Substitutions in a nanobody designed against a BrnT family toxin

The target is a BrnT family toxin: MFFEWDEGKNQSNIRKHGIDFADVPDMFNHPMLIRRDEDVECAEERWVSLGWLKALIGVVVYTERRGEVIRIISARKATKREARYYDQIIEN

Starting nanobody, numbered sequentially along the chain: QLQLVESGGGLVQAGGSMRLSCAASGSVDDDINGWHRQAPGKQRELVAAIVDEWLLYDDSVKGRFTISRDNTKNTVYLQMNSLKVEDTAVYYCARIDDDDSEKTYWGQGTQVTVSS

Folding the sequences together gives this model.
Amino acid sequence: MFFEWDEGKNQSNIRKHGIDFADVPDMFNHPMLIRRDEDVECAEERWVSLGWLKALIGVVVYTERRGEVIRIISARKATKREARYYDQIIEN
Amino acid sequence: QLQLVESGGGLVQAGGSMRLSCAASGSVDDDINGWHRQAPGKQRELVAAIVDEWLLYDDSVKGRFTISRDNTKNTVYLQMNSLKVEDTAVYYCARIDDDDSEKTYWGQGTQVTVSS
């Protein structure tokens, strides 16, 4: 599994959310809750993962490309409700 | 008091399909539903979960099992396709009350047996 992103978008994401896309790949080594991103009518489907992001629970928007490539679009902290869902499902 | 009743289990041949249902008999406002299974001599393991639009599947069932929910019937389903002998287990539905994060409600379980 390989990861890519636009570095300009990464710098914006760090400024806005305090999360570096370079920390995202490790989230895919832990259990994740996943949903489809309903806001997009593009050629590639977007997915949203809720999972362990270094020292916190995070939410990552990404696309899947051929050859098992994950393109990271955005990353943010989970809300309190989202983090509670993760803790209750994974730790129970 | 919330009570959960599983149905739909039984005997099925490998490669077959089966649908489990979990009906709730109480009025509880929660969004966290899951299916677990326990094979003989093994610990209970999470198979699938659904909360709001979020889905989780164990890697061993991904692409074969689908969890879904009908809120009008207070019922959660597990559609199991392409069944394998290693899917043989007692399947339990579970619900976590959003107002009481310390309490998980369990059904009594339904046996699923996959024969080759």

Every structure and outcome here is a computed prediction, and none comes from measurement.

1. Problem: Binder Ile32 in CDR1 rests against target Tyr85, Gln88 and Ile89, while binder Leu55 in CDR2 shares a backbone hydrogen bond with target Ile34. What do I32Y and L55V do together? Solution: The design is predicted to bind far worse, so the starting nanobody remains the parent sequence. No reliable bound arrangement emerges. Tyrosine may crowd the target helix, or valine may disturb the backbone pairing, but their effects cannot be separated.

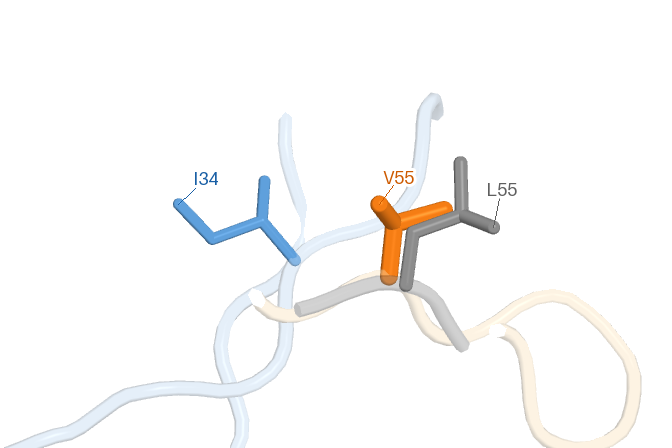
L55V beside target Ile34, with the old side chain gray, the new one orange and the target blue. In every panel, a dashed line is a polar contact in that particular model; the text goes by what most predictions agree on, which may be fewer bonds.

2. Problem: Binder Asp97 in CDR3 has no lasting contact with the target. Does D97A matter? Solution: This design is expected to be a stronger binder and becomes the parent sequence. Ala97 only grazes target Arg84, but the neighboring binder Asp98 gains a salt bridge to target Arg81. Removing one charge from a run of aspartates may let the loop settle more favorably.

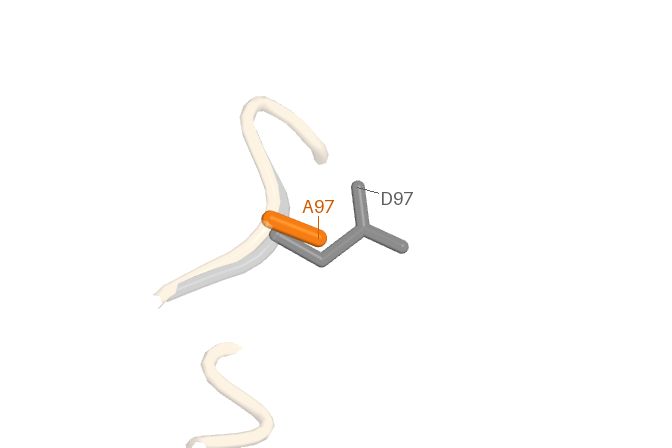
D97A, with no target residue near enough to draw.

3. Problem: Binder Ile32 lies against Tyr85, Gln88 and Ile89 of the target helix. How does the smaller, more polar I32T fare? Solution: It is predicted to bind worse and is dropped. Thr32 hydrogen-bonds to target Gln88 and still touches Ile89, but loses Tyr85, and binder Asp52 loses its hydrogen bond to that tyrosine. The new polar contact apparently cannot repay these losses.

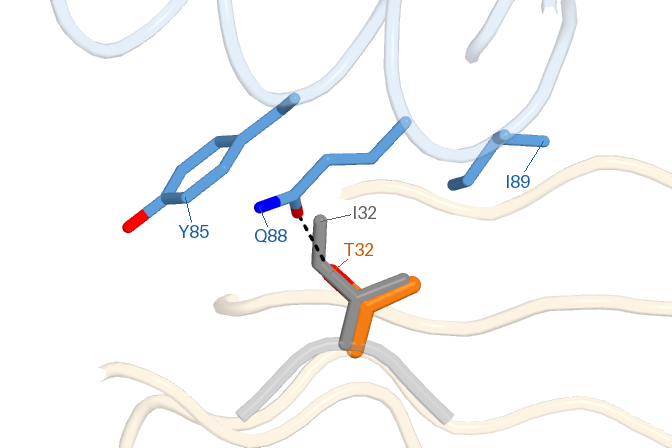
I32T with target Tyr85, Gln88 and Ile89.

4. Problem: Binder Trp54 in CDR2 touches target strand residues Leu33, Ile34, Arg35, Val48, Ser49 and Leu50, plus helix residues Glu82 and Tyr85. What follows from W54E? Solution: A far weaker binder is expected, and Trp54 stays. The nanobody can no longer be placed on the target with confidence. A short, charged glutamate probably cannot replace a broad ring on this largely nonpolar surface, even with target Arg35 nearby.

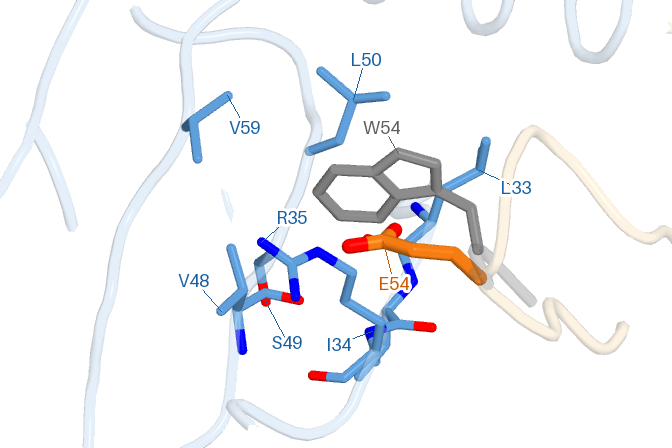
W54E laid onto the parent's pose, with target Leu33, Ile34, Arg35, Val48, Ser49, Leu50 and Val59.

5. Problem: Binder Ile32 contacts target Tyr85, Gln88 and Ile89, and binder Asp99 in CDR3 makes a backbone hydrogen bond to target Arg84. What happens with I32W plus D99Y? Solution: The pair is predicted to bind far worse, and neither is kept. Trp32 touches target Asn92 instead of its former partners, and Tyr99 has no stable contact. Binder Asp52 loses its hydrogen bond to target Tyr85, while binder Glu53 and Ile96 lose their packing against target Arg35 and Gln88, respectively. An oversized residue 32 could be shifting the interface, although D99Y may contribute.

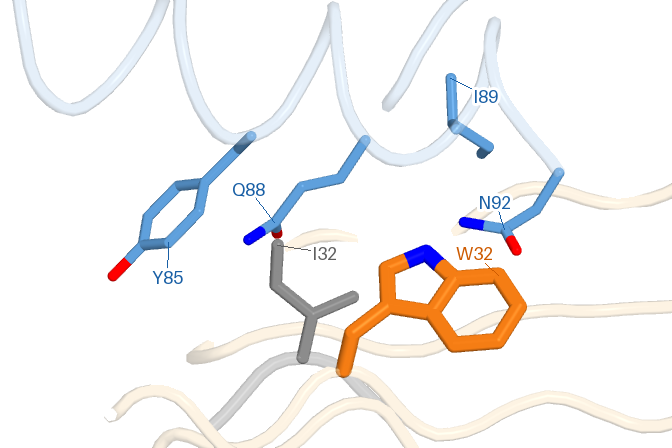
I32W with target Tyr85, Gln88, Ile89 and Asn92.

6. Problem: Binder Asp99 has a backbone hydrogen bond to target Arg84. What if D99N removes its charge while preserving its shape? Solution: Predicted binding is about the same, and the parent sequence stands. Asn99 has no persistent contact, and the salt bridge from binder Asp98 to target Arg81 disappears. Neither interaction seems essential, which cautions against crediting that bridge for the effect of D97A.

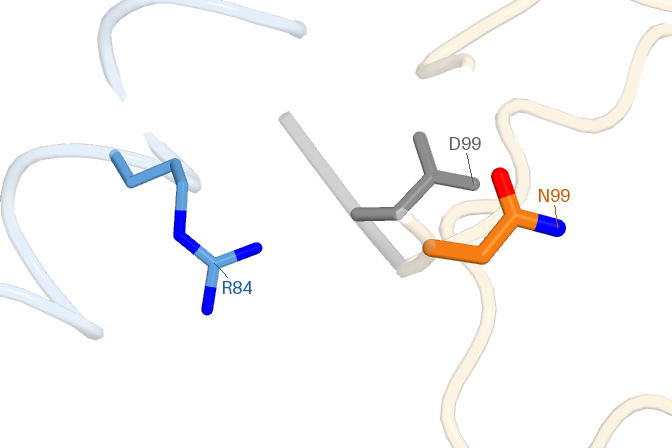
D99N with target Arg84.

7. Problem: Binder Leu56 in CDR2 touches target Leu33. What does an aromatic ring do here, in L56F? Solution: The design is predicted to bind better and becomes the parent sequence. Phe56 retains target Leu33 and also reaches Ile89 and Ile90. The larger ring probably helps by covering nonpolar surface across both strand and helix.

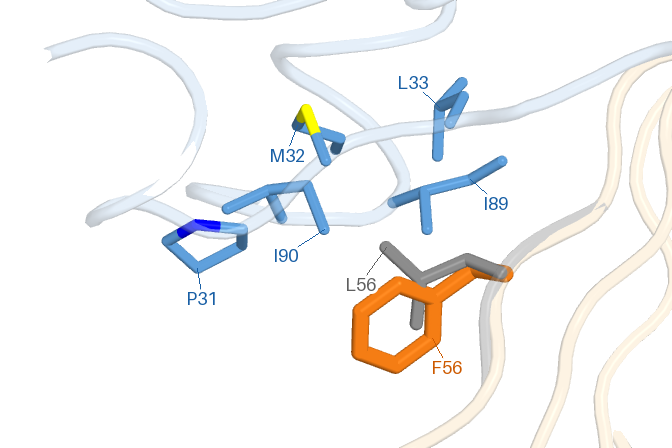
L56F with target Pro31, Met32, Leu33, Ile89 and Ile90.

8. Problem: Binder Ile32 now touches target Gln88 and Ile89, while binder Trp54 spans the target's strands and helix. How do I32Q and W54Q fare together? Solution: The design is expected to be a far weaker binder and is discarded. It sits differently on the target, with Gln54 touching only target Arg35. Gln32 hydrogen-bonds to the backbone of target Arg81 and Tyr85 and rests against Arg84 and Tyr85. Lost hydrophobic packing is a plausible cause, though neither substitution is isolated.

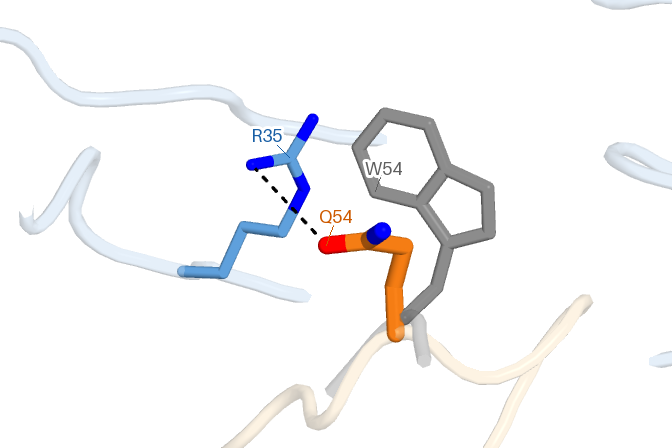
W54Q with target Arg35, the old binder laid onto the new pose.

9. Problem: Binder Asp29 in CDR1 makes no sustained target contact. What is the effect of D29S? Solution: The design is predicted to bind about equally well, and Asp29 is retained. Ser29 also finds no partner, suggesting that this charge matters little to the interface.

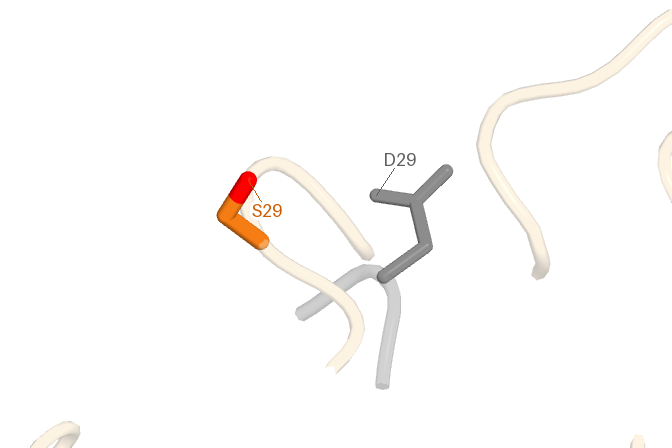
D29S, the old binder laid onto the new pose, with no target residue in drawing range.

10. Problem: Binder Asn33 in CDR1 has no regular partner on the target. What does the much bulkier N33W do? Solution: Expected binding hardly changes, and the parent sequence stays. Trp33 makes no lasting contact either. Binder Asp52 gains a salt bridge to target Arg81, apparently with little net benefit.

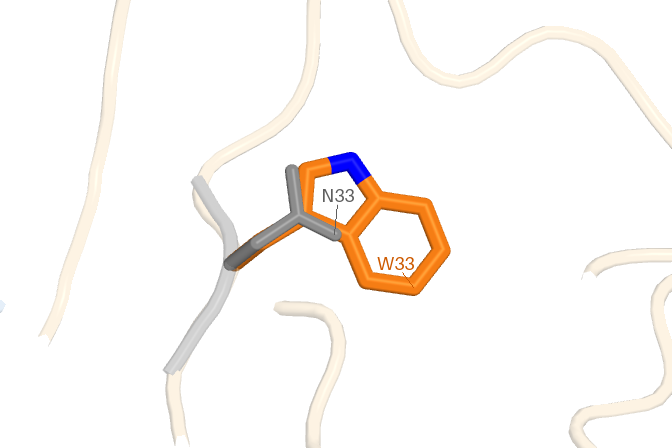
N33W, with no target residue close enough to show.

11. Problem: Neither Asp31 nor Asn33 in the binder's CDR1 holds a target contact. What happens when D31H accompanies N33W? Solution: A stronger binder is expected, and both substitutions enter the parent sequence. Neither new residue steadily touches the target. Binder Asp52 gains the salt bridge to target Arg81, and binder Asp98 trades its salt bridge with target Arg84 for a backbone hydrogen bond. Because N33W alone gives the same Arg81 bridge without benefit, His31 seems to matter, alone or with Trp33. The contacts do not explain how.

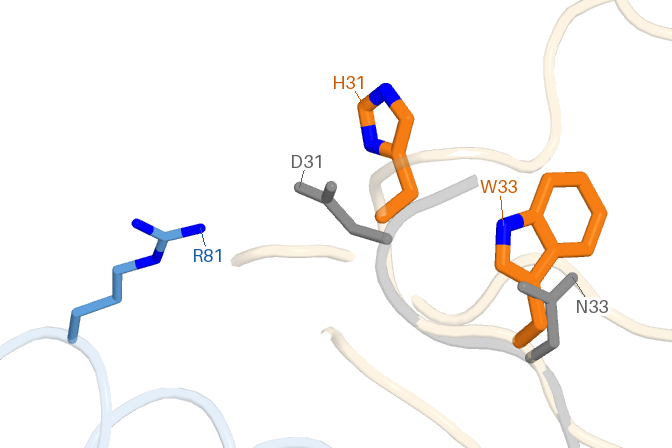
D31H and N33W with target Arg81.

12. Problem: Binder Asp99 now only brushes target Arg84 and Gln88. How does D99N behave in this background? Solution: Predicted binding is essentially unchanged, and the substitution is not kept. Asn99 brushes the same residues, consistent with a peripheral position whose charge is dispensable.

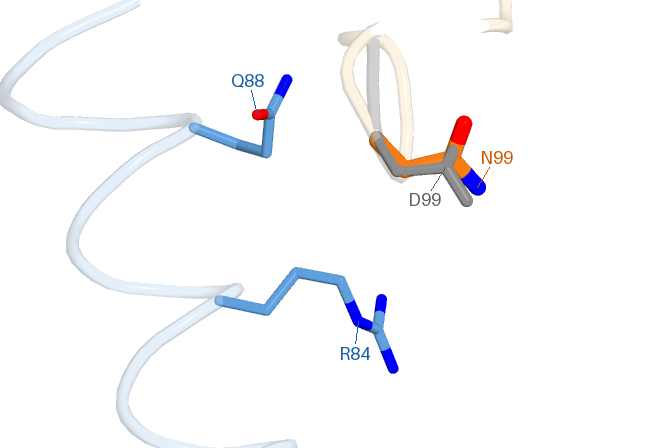
D99N with target Arg84 and Gln88.

13. Problem: Binder Asp98 in CDR3 makes a backbone hydrogen bond to target Arg84. What comes of D98F? Solution: The design is expected to bind about as well as the parent sequence, which stays. Phe98 keeps the bond and lies against target Arg81, Arg84 and Tyr85. However, binder Asp52 loses its salt bridge, binder Trp54 loses target Glu82, and binder Ile96 loses target Gln88. Gains and losses may cancel.

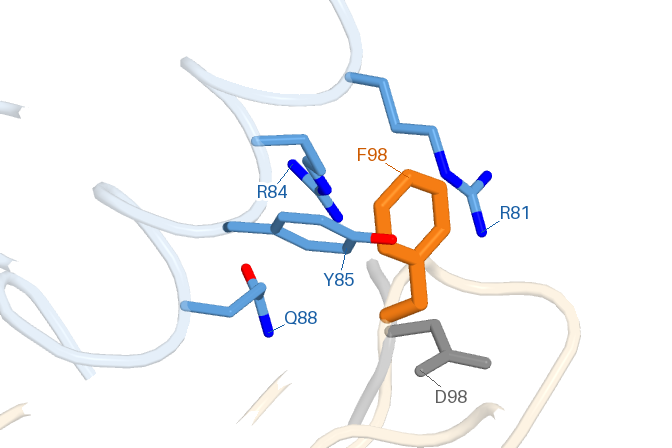
D98F with target Arg81, Arg84, Tyr85 and Gln88.

14. Problem: Binder Trp54 reaches from the target's strands to Glu82 and Tyr85 on its helix. How does a smaller hydrophobic residue fare in W54L? Solution: It is predicted to bind worse and is set aside. Leu54 touches only target Leu33 and Arg35, and binder Asp52 loses both its hydrogen bond and its packing with target Tyr85. Hydrophobicity alone seems insufficient without the breadth of the indole ring.

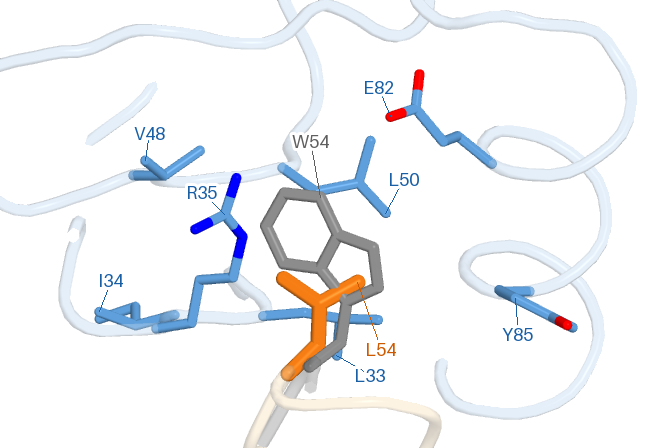
W54L with target Leu33, Ile34, Arg35, Val48, Leu50, Glu82 and Tyr85.

15. Problem: Binder Val51 and Asp52 in CDR2 both rest on target Tyr85. Asp52 also hydrogen-bonds to it and forms a salt bridge with target Arg81. What do V51Y and D52Y do together? Solution: The design is predicted to bind far worse, so the parent sequence stands. Tyr51 contacts target Tyr85 and Ile89 and hydrogen-bonds to Gln88, while Tyr52 has no stable partner. Binder Ile32 loses target Tyr85, and binder Leu46 (framework) and Ala49 (CDR2) lose target Ile89. Both crowding and lost polar contacts could contribute.

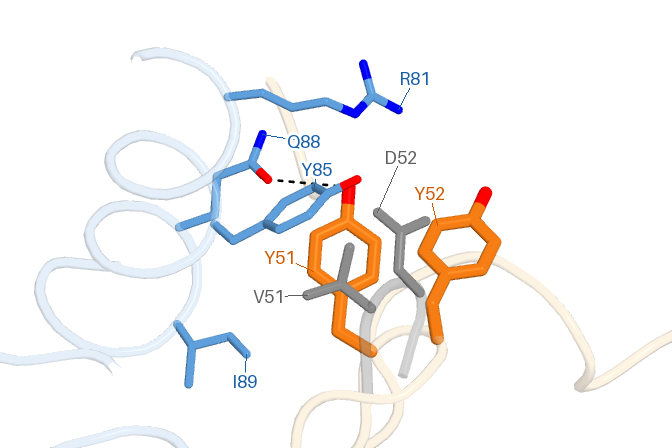
V51Y and D52Y with target Arg81, Tyr85, Gln88 and Ile89.

16. Problem: Binder Asp98 meets target Arg84 through a backbone hydrogen bond. What does the aliphatic D98L change? Solution: A comparable binder is expected, and Asp98 stays. Leu98 leans on target Arg84 and Tyr85, but binder Ile32 loses target Tyr85, binder Ile96 loses target Gln88, and binder Asp52 loses its salt bridge. Added packing again appears to be offset elsewhere.

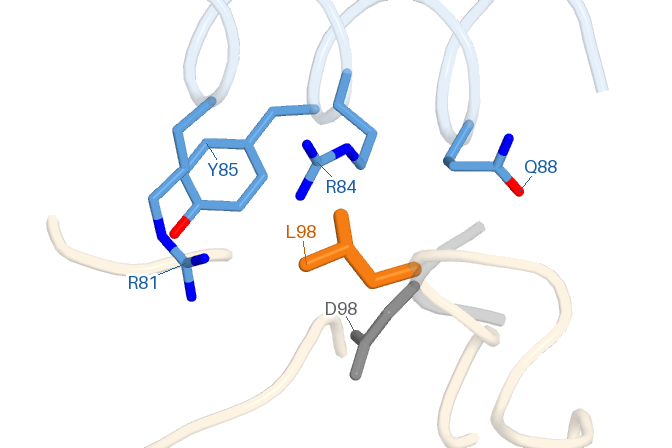
D98L with target Arg81, Arg84, Tyr85 and Gln88.

17. Problem: Binder Val51 sits against target Tyr85. What does V51Y do with binder Asp52 left in place? Solution: This design is expected to be a far weaker binder and is rejected. Tyr51 touches target Tyr85, Gln88 and Ile89 and hydrogen-bonds to Gln88. Yet binder Ile32 again loses target Tyr85, and binder Leu46 and Ala49 lose target Ile89. V51Y alone thus suffices for a large predicted loss, probably because its ring pushes well-fitted neighbors off the helix.

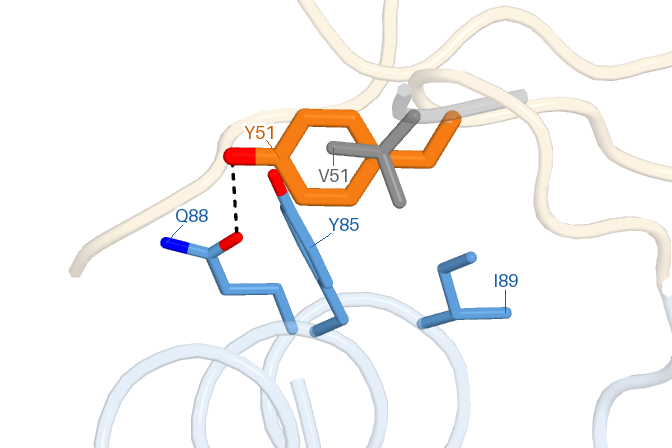
V51Y with target Tyr85, Gln88 and Ile89.

18. Problem: Binder Asp98 has a backbone hydrogen bond to the positively charged target Arg84. What happens when D98N neutralizes the aspartate? Solution: Predicted binding stays level, and the parent sequence is retained. Asn98 keeps the backbone bond and adds another hydrogen bond to target Arg84. As with phenylalanine and leucine, the negative charge appears unnecessary.

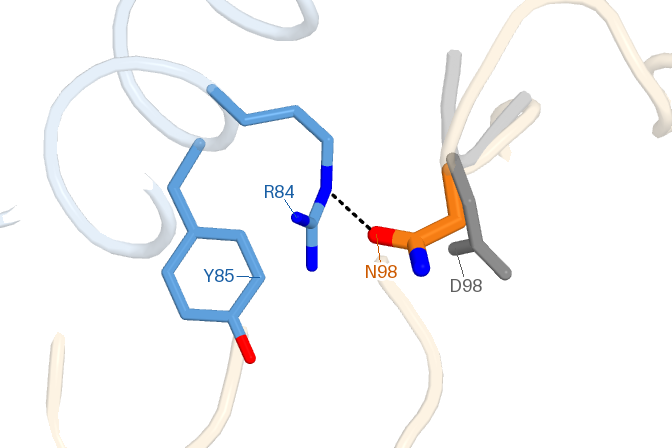
D98N with target Arg84 and Tyr85.

The best design carries D31H, N33W, L56F and D97A, and is predicted to bind far better than the starting nanobody: QLQLVESGGGLVQAGGSMRLSCAASGSVDDHIWGWHRQAPGKQRELVAAIVDEWLFYDDSVKGRFTISRDNTKNTVYLQMNSLKVEDTAVYYCARIADDDSEKTYWGQGTQVTVSS

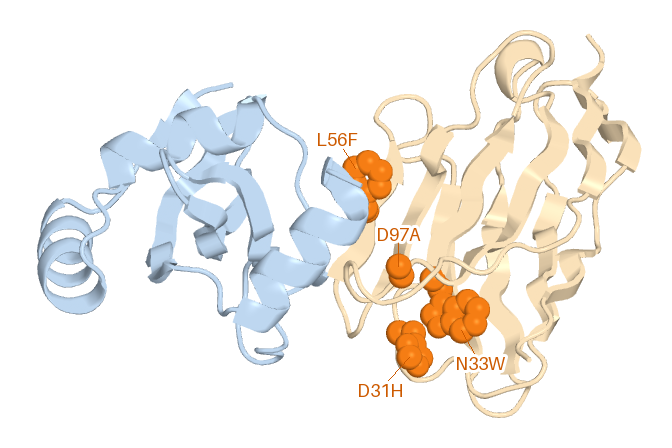
The final complex, with the target pale blue, the binder pale orange and the side chains of D31H, N33W, L56F and D97A as orange spheres.

The predictions favor a binder that covers both the target's strands and the helix running from Arg81 to Ile90. CDR2 carries much of this interface. Binder position 54 is best served by tryptophan's broad ring, and position 56 by a phenylalanine linking target Leu33 with Ile89 and Ile90. Compact hydrophobic residues, binder Ile32 and Val51, suit the surface around target Tyr85. The modelled complex also pairs the backbone of binder Leu55 with target Ile34, and binder Asp52 with target Arg81 and Tyr85, although neither binder residue is varied alone.

Outside this core, the predictions favor binder Ala97 and the combination of His31 with Trp33, and they tolerate Ser29, Asn99 and several side chains at binder position 98. They argue against a smaller or polar residue at binder position 54, threonine at 32 and tyrosine at 51. Large aromatics at 32 also look unfavorable, though they appear only in paired substitutions.